Side-chain substitutions in a minibinder against a DUF4283 domain

The target was a DUF4283 domain-containing protein from Fagaceae.

Target sequence: MEKNSLVNTGLVGKLLSDRVINKNVIKAIILKAWRTSKSVQIVDLKENIFFFKFACEGDKKRILELGPWNIEGFPLILKRWHQNLSIEDMDFSSIPIWI

Starting binder sequence: SSEEKIKEIFREFSEKYPGIHFAFHKSDDSEEPPTEYDIELFEEDDSYIVFEINVGNIKIIMFVDKKLANKSYEEAYKIAKELAEKVMKVLKEQ

The predicted pose of the binder on its target:
Amino acid sequence: MEKNSLVNTGLVGKLLSDRVINKNVIKAIILKAWRTSKSVQIVDLKENIFFFKFACEGDKKRILELGPWNIEGFPLILKRWHQNLSIEDMDFSSIPIWI
Amino acid sequence: SSEEKIKEIFREFSEKYPGIHFAFHKSDDSEEPPTEYDIELFEEDDSYIVFEINVGNIKIIMFVDKKLANKSYEEAYKIAKELAEKVMKVLKEQ
């Protein structure tokens, strides 16, 4: 329980692509595009679903505020993670719309 | 919509150019049509080139794996220009 502070600074992301994209490619472009002040750990959860562990809240907030993000022409949907929330309960069906 | 047209451009470029990859987001809420774009070199080493491309309020990060793409710097820059011009055309027609 006490080690959950890093998990509380995390996001769950789903890349809305029905094609298989190399996970290392996805990770590489994300890290180059985000240019966070501290490193970001990326953990594979399921196909096209990743957990992003941020070292500080400021980086996480900035990435959320600069959204929506697009990787290779596909939306990356980011949701805040909470200790009491399972990935199956997260709703990735809502996509931010440009005006 | 412009957003969907822009996404399709990136899907086409990602398929056309192995070893070249893209991310983008809006840099601000401006609705002003662009009259120009810029391309900045962010990083280059023996393995990679990273460009930042700005077209209106669209900020693009273009990542080039030199070995997989088999492209010179000049060829990669030409691709960045082609992409920027296509995105700009969509934004001007909005």
């Amino acid at each position: 329980m006490e080690k959950n502070s890093l998990v509380n600074t995390g996001l769950v992301g789903k890349l809305l692509s029905d094609r298989v994209i190399n996970k290392n490619v996805i990770k590489a472009i994300i890290l180059k595009a985000w240019r966070t002040s501290k490193s970001v750990q990326i953990v594979d959860l399921k196909e096209n679903i990743f957990f992003f562990k941020f070292a500080c809240e400021g980086d996480k907030k900035r990435i959320l505020e600069l959204g929506p993000w697009n990787i290779e022409g596909f939306p990356l949907i980011l949701k805040r993670w909470h200790q009491n929330l399972s990935i199956e309960d997260m709703d990735f069906s809502s996509i931010p719309i440009w005006i | 919509s412009s957003e969907e047209k822009i996404k399709e451009i990136f899907r086409e470029f990602s398929e056309k150019y192995p070893g070249i990859h893209f991310a983008f987001h809006k840099s601000d809420d401006s609705e002003e049509p662009p009259t120009e774009y810029d391309i900045e070199l962010f990083e280059e080493d023996d393995s990679y080139i990273v460009f930042e491309i700005n077209v209106g309020n669209i900020k693009i990060i273009m990542f080039v794996d030199k070995k997989l793409a088999n492209k010179s710097y000049e060829e990669a820059y030409k691709i960045a220009k082609e992409l920027a011009e296509k995105v700009m055309k969509v934004l001007k027609e909005q």

All structures and binding effects described here were computed, and none should be taken as an experimental finding.

1. Per the model, glycine in place of the binder's Lys7 and leucine in place of Phe22 probably boosted affinity. Position 7, in helix 1, only grazed the target before and after, while position 22, in strand 1, kept its backbone hydrogen bonds to target Glu72. Binder Phe10 and Ala23 gained packing against target Gly73 and Ile71, respectively, as contacts with target Trp98 were lost. Smaller side chains may have allowed a closer fit. This variant became the parent.

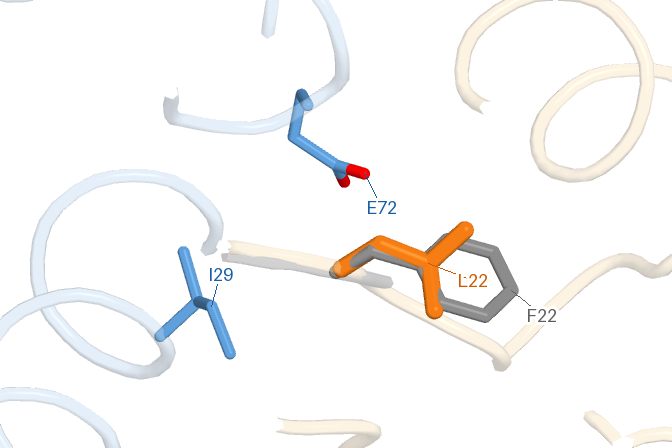
Leucine in place of Phe22 near target Ile29 and Glu72, with the old side chain gray, the new one orange and target residues blue. These views use one predicted model apiece and draw its polar contacts as dashes; some don't hold up in repeat predictions, and the text doesn't count them.

2. The variant with glutamate in place of Arg11, arginine in place of Ser14 and tryptophan in place of Asp29 was predicted to bind far more weakly than the parent. From helix 1, Arg11 had packed against target Arg19, Gly73 and Phe74 and hydrogen-bonded to the Gly73 backbone; glutamate made only glancing contact. Arg14 brought its own positive charge near target Arg19, and loop position 29 stayed clear of the target. Either helix substitution could have been costly.

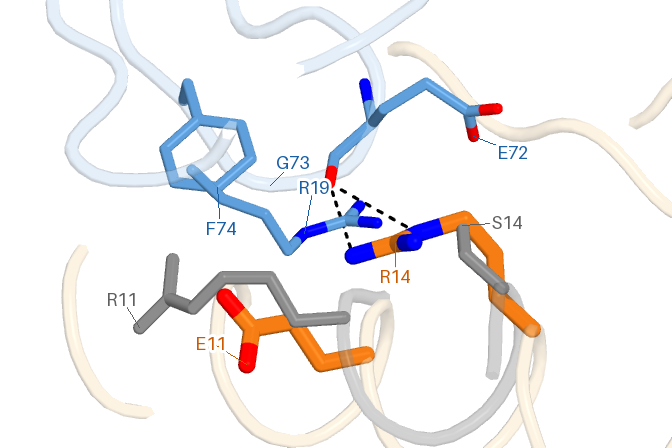
Glutamate in place of Arg11 and arginine in place of Ser14, with target Arg19, Glu72, Gly73 and Phe74.

3. Within the binder, lysine in place of Ser14 and leucine in place of Phe63 left predicted affinity about the same. Lys14 exchanged serine's hydrogen bond to target Glu72 for a salt bridge. Leu63, in strand 4, kept the packing against target Ala28 and Lys32 and added Ile29, so an aromatic ring seemed unnecessary there. The parent was retained.

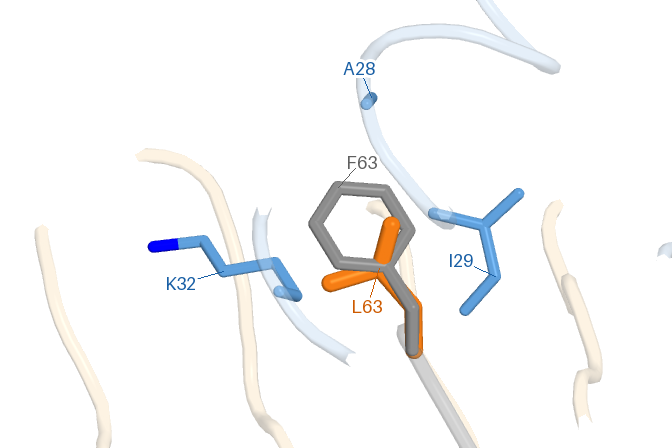
Leucine in place of Phe63, with target Ala28, Ile29 and Lys32.

4. Swapped into the parent, lysine in place of Gly7, phenylalanine in place of Leu22 and leucine in place of Phe63 scarcely altered modelled binding. The two reversions brought back helix 1 contacts with target Trp98, while the packing gained in variant 1 disappeared. Either Leu63, against target Ala28 and Ile29, compensated, or the earlier advantage was not robust.

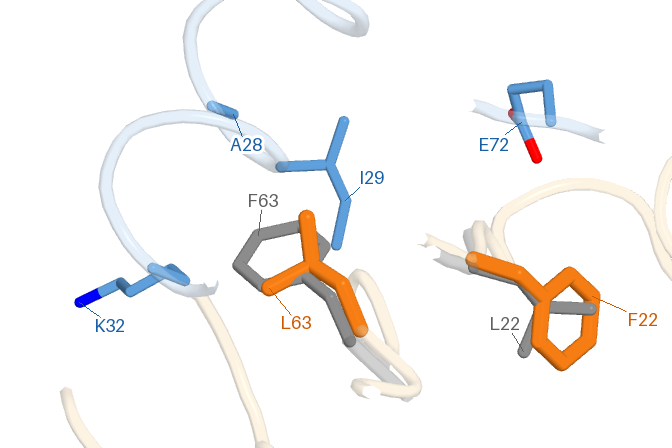
Phenylalanine in place of Leu22 and leucine in place of Phe63, with target Ala28, Ile29, Lys32 and Glu72.

5. Histidine in place of Lys26, with alanine in place of both Asp29 and Glu43, counted as a heavy loss for predicted binding. Glu43, in strand 2, had formed a salt bridge with target Lys32, which alanine could not, although binder Asp45 supplied another. In strand 1, His26 gained a backbone hydrogen bond to target Leu66 as binder His25 lost its own. Position 29 remained out of contact. These exchanges did not readily explain so large a decline.

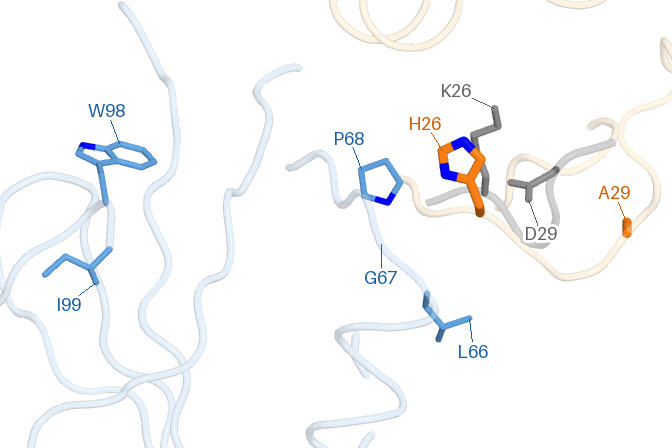
Histidine in place of Lys26 and alanine in place of Asp29, with target Leu66, Pro68 and Trp98.

6. According to the model, threonine in place of both Phe10 and Ile61, with leucine in place of Phe63, probably raised affinity. In helix 1, Thr10 replaced a ring's packing on target Gly73 with a hydrogen bond to its backbone, which glycine leaves accessible. In strand 4, Thr61, branched like isoleucine, still packed against target Ile29, Lys32 and Ala33, and Leu63 again reached Ile29. The new bond was a plausible cause, though no substitution was tested alone. All three were carried forward in the new parent.

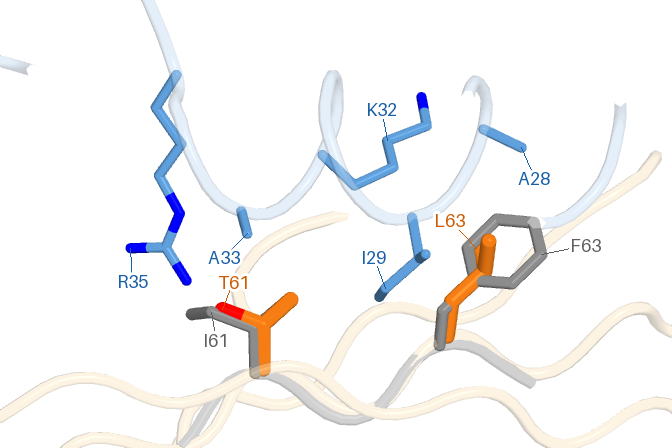
Threonine in place of Ile61 and leucine in place of Phe63, with target Ala28, Ile29, Lys32, Ala33 and Arg35.

7. The variant with isoleucine in place of Arg11, glutamine in place of Glu31 and threonine in place of Glu52 was expected to bind much more weakly than this parent. Ile11 packed against target Gly73 and Phe74 but had no side-chain donor for the hydrogen bond. In strand 3, Thr52 reduced a salt bridge with target Arg35 to a hydrogen bond. Loop position 31 had no lasting contact either way, which cast suspicion on the other two.

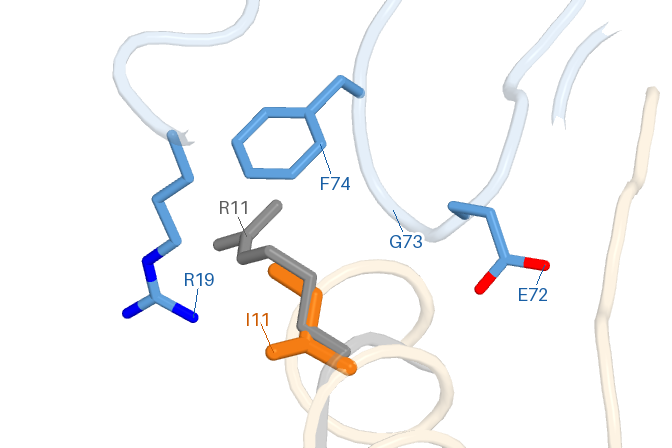
Isoleucine in place of Arg11, with target Arg19, Glu72, Gly73 and Phe74.

8. Alanine in place of Gly7, leucine in place of Ala23 and aspartate in place of Leu63 left the binder's computed affinity essentially unchanged. Ala7 rested on target Gly73. From strand 1, Leu23 extended beyond target Ile29 and Ile71 to Ile30, Ala33 and Trp69, a hydrophobic patch suited to it. Asp63 formed a salt bridge with target Lys32 while binder Glu43 lost its own, so gains and losses may have cancelled.

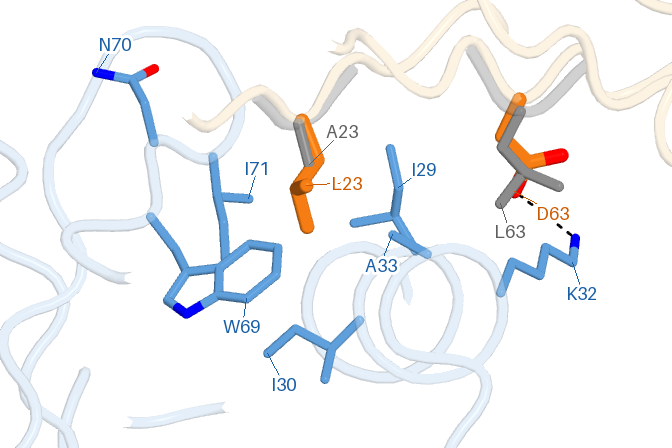
Leucine in place of Ala23 and aspartate in place of Leu63, with target Ile29, Lys32, Ala33, Trp69 and Ile71.

9. Introduced into the parent, leucine in place of Arg11, methionine in place of Leu22 and tyrosine in place of Ala23 severely impaired predicted binding. The model found no reliable arrangement of the complex, so new contacts could not be assigned. Tyrosine may have been too bulky for the space beside target Ile29 and Ile71, but Arg11's hydrogen-bond donor had been removed as well.

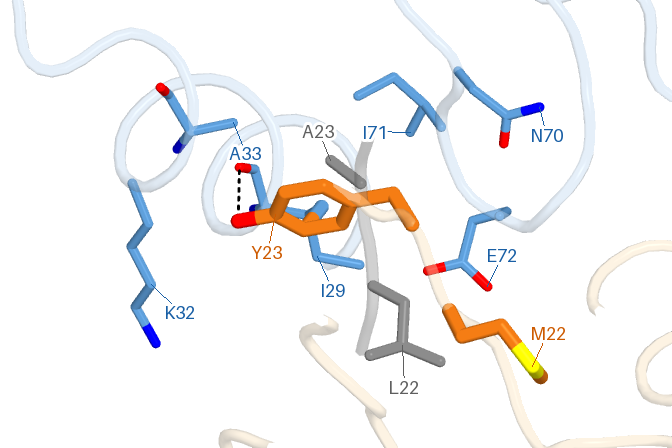
Tyrosine in place of Ala23 and methionine in place of Leu22, with target Ile29, Ile71 and Glu72.

10. Asparagine in place of Phe24, tyrosine in place of His25 and leucine in place of Phe42 were together judged neutral for predicted binding. In strand 1, Asn24 lost the packing on target Asn70 but kept the backbone hydrogen bond, and Tyr25 lay against target Leu66 and Trp69 as histidine had. Leu42, in strand 2, still packed on target Arg35, although binder Glu52 lost its salt bridge there. Backbone pairing apparently mattered more than the ring at position 24.

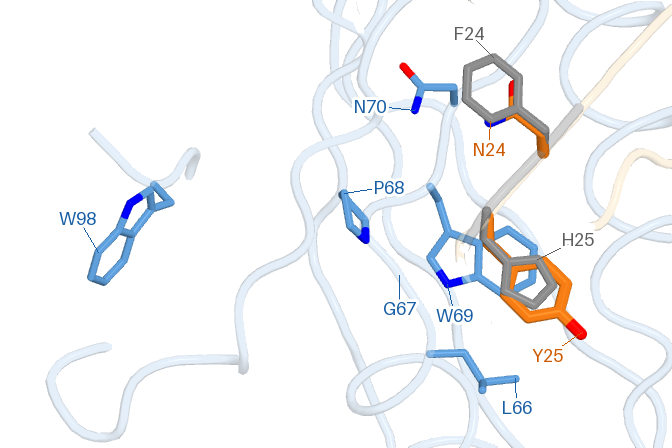
Tyrosine in place of His25 and asparagine in place of Phe24, with target Leu66, Trp69 and Asn70.

11. By the model's estimate, alanine in place of Leu22, phenylalanine in place of His25 and glutamine in place of Glu52 probably did not alter affinity. Ala22 preserved the backbone pairing with target Glu72, and Phe25 the packing on target Leu66 and Trp69. Gln52 lost steady contact with target Arg35. That salt bridge thus seemed dispensable, pointing toward position 11 as the trouble in variant 7.

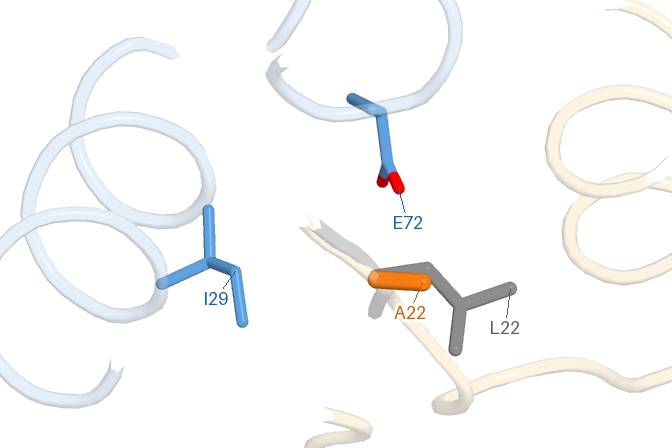
Alanine in place of Leu22, with target Ile29 and Glu72.

12. The variant with tryptophan in place of Glu3, serine in place of Gly7 and tyrosine in place of Ile61's successor, Thr61, was predicted to bind on par with the parent. In helix 1, position 3 traded contact with target Trp98 for packing on Pro68, Trp69 and Asn70, and Ser7 hydrogen-bonded to the same asparagine. Tyr61 left target Ile29 and Lys32 and reached Arg35. Contacts were redistributed without evident benefit.

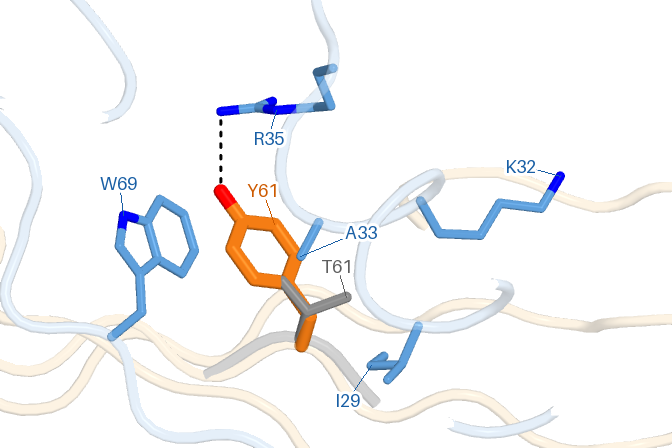
Tyrosine in place of Thr61, with target Ile29, Lys32, Ala33 and Arg35.

13. Within the binder, phenylalanine in place of Glu3, arginine in place of Gly7 and aspartate in place of Phe42 made little difference to computed affinity. Phe3 only brushed target Trp98, whereas Arg7 hydrogen-bonded to target Asn70 and lay across Gly73, Phe74 and Pro75. Asp42 took over the salt bridge to target Arg35 from binder Glu52, so the new acid replaced a charge pair instead of adding one.

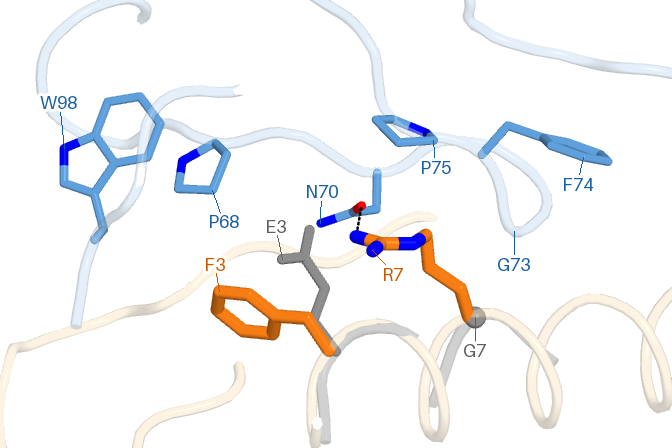
Arginine in place of Gly7 and phenylalanine in place of Glu3, with target Asn70, Gly73, Phe74, Pro75 and Trp98.

14. Placed in the parent, histidine in place of Arg11, aspartate in place of Ser14 and glutamate in place of Leu22 sharply weakened modelled binding. The binder shifted, and these residues left target Glu72, Gly73 and Phe74 to meet Lys38, Ser39 and Val40, respectively. Two new acids near target Glu72 may have been repelled, compounding the loss of Arg11's contacts.

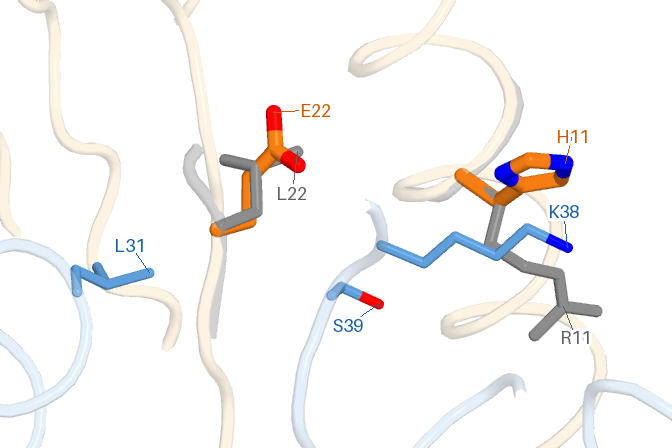
Histidine in place of Arg11 and glutamate in place of Leu22, with the old binder laid onto the new pose near target Leu31, Lys38 and Ser39.

15. Phenylalanine in place of Arg11, methionine in place of Glu31 and aspartate in place of Glu52 amounted to a draw in predicted binding. Phe11 gave up the hydrogen bond to target Gly73 but packed against target Arg19 and Phe74. Asp52 kept the salt bridge to target Arg35, and Met31 made no steady contact. Arginine was therefore replaceable, perhaps because a broad ring could lie against both neighbours without charge repulsion.

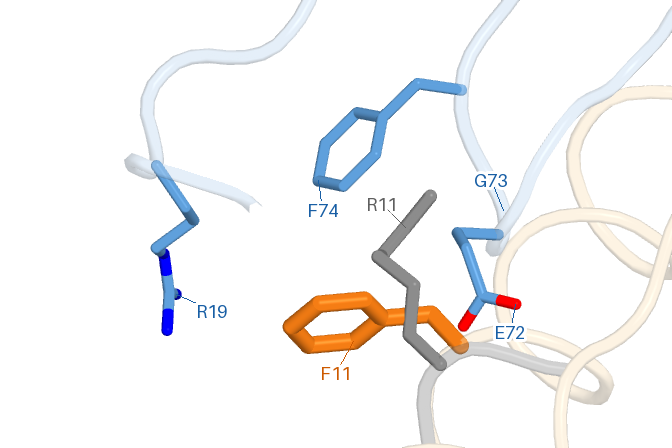
Phenylalanine in place of Arg11, with target Arg19, Glu72, Gly73 and Phe74.

16. Per the model, methionine in place of Arg11, isoleucine in place of Glu15 and tyrosine in place of Phe42 probably lowered affinity greatly. Like isoleucine before it, Met11 packed on target Gly73 and Phe74 with neither arginine's hydrogen bond nor phenylalanine's contact with target Arg19. Ile15 removed a helix 1 acid that had only skirted that arginine, and Tyr42 still packed on target Arg35. Position 11 was the likeliest cause, though it was not isolated.

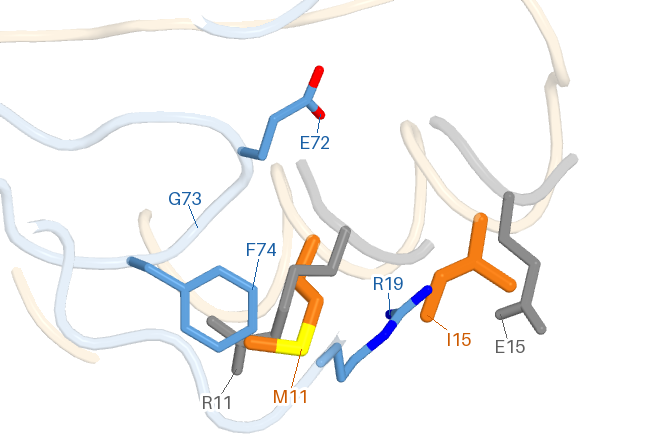
Methionine in place of Arg11 and isoleucine in place of Glu15, with target Arg19, Gly73 and Phe74.

17. The variant with tyrosine in place of Lys26 and aspartate in place of Glu52 was expected to bind about as well as the parent. Tyr26 lost lysine's packing on target Trp98 and only grazed Leu66 and Pro68, while the shorter Asp52 again reached target Arg35. Lysine at position 26 appeared inessential.

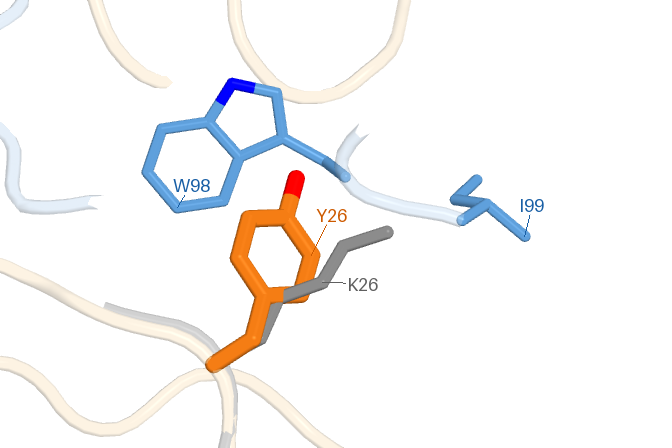
Tyrosine in place of Lys26, with target Trp98 and Ile99.

18. Glutamine in place of His25, alanine in place of Glu31 and isoleucine in place of Phe42 hardly changed the binder's predicted affinity. Gln25 still packed on target Trp69 and exchanged packing on Leu66 for a hydrogen bond to its backbone. Ile42 kept the contact with target Arg35, and Ala31 stayed out of the interface. Neither position 25 nor 42 seemed to need a ring.

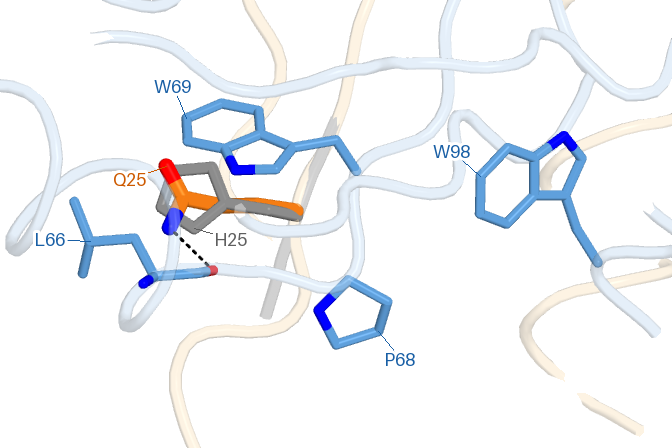
Glutamine in place of His25, with target Leu66, Pro68 and Trp69.

19. Swapped into the parent, glycine in place of Arg11, lysine in place of Leu22 and threonine in place of Phe24 impaired computed binding. Gly11 lost arginine's packing and hydrogen bond. Thr24 kept its backbone bond to target Asn70 but no longer packed there. Lys22 added a salt bridge to target Glu72, which may explain why the decline was milder than in the other weakened variants lacking Arg11.

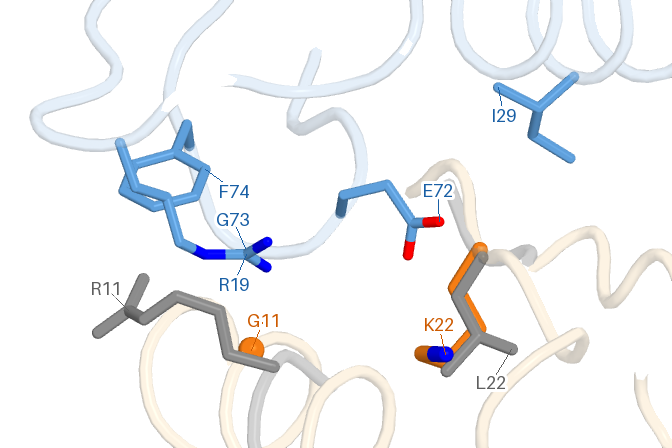
Lysine in place of Leu22 and glycine in place of Arg11, with target Arg19, Glu72, Gly73 and Phe74.

The best design overall was variant 6, which carried Gly7, Thr10, Leu22, Thr61 and Leu63. It was predicted to bind better than the starting design, with a confidently modelled interface.

Final binder sequence: SSEEKIGEITREFSEKYPGIHLAFHKSDDSEEPPTEYDIELFEEDDSYIVFEINVGNIKITMLVDKKLANKSYEEAYKIAKELAEKVMKVLKEQ

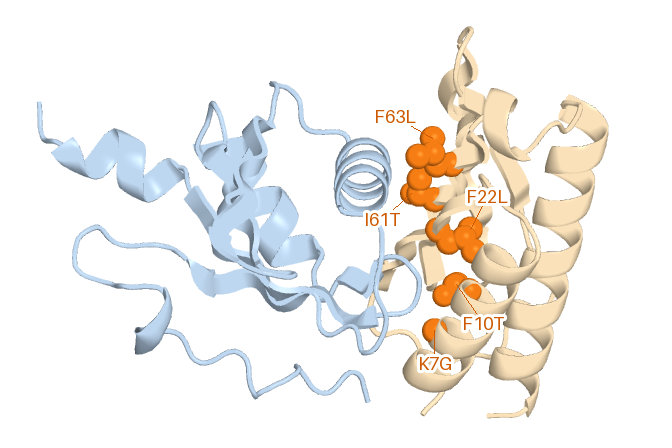
The whole final complex, with the target pale blue, the binder pale orange and the side chains that differ from the start as orange spheres.

The predictions favored a binder whose first strand paired with target Glu72 and Asn70 through the backbone of positions 22 and 24, where side chains could vary. From helix 1, they favored hydrogen bonds from Thr10 and Arg11 to the backbone of target Gly73, and from Ser14 to target Glu72. Position 11 appeared the most demanding: only the variant with phenylalanine matched arginine, although every replacement came with other substitutions.

Against the target helix bearing Ile29, Lys32 and Ala33, the predictions favored alanine or leucine at binder position 23, with threonine at 61 and leucine at 63 serving in the best design. Position 25 accepted a ring or glutamine against target Trp69. An acid facing target Lys32, supplied by Glu43 in the best design, seemed worth keeping, whereas the salt bridge to target Arg35 was optional. The combinations to avoid were those with an aliphatic, acidic, histidine or glycine residue at 11, tyrosine at 23, acids at both 14 and 22, or histidine at 26 with alanine at 29 and 43.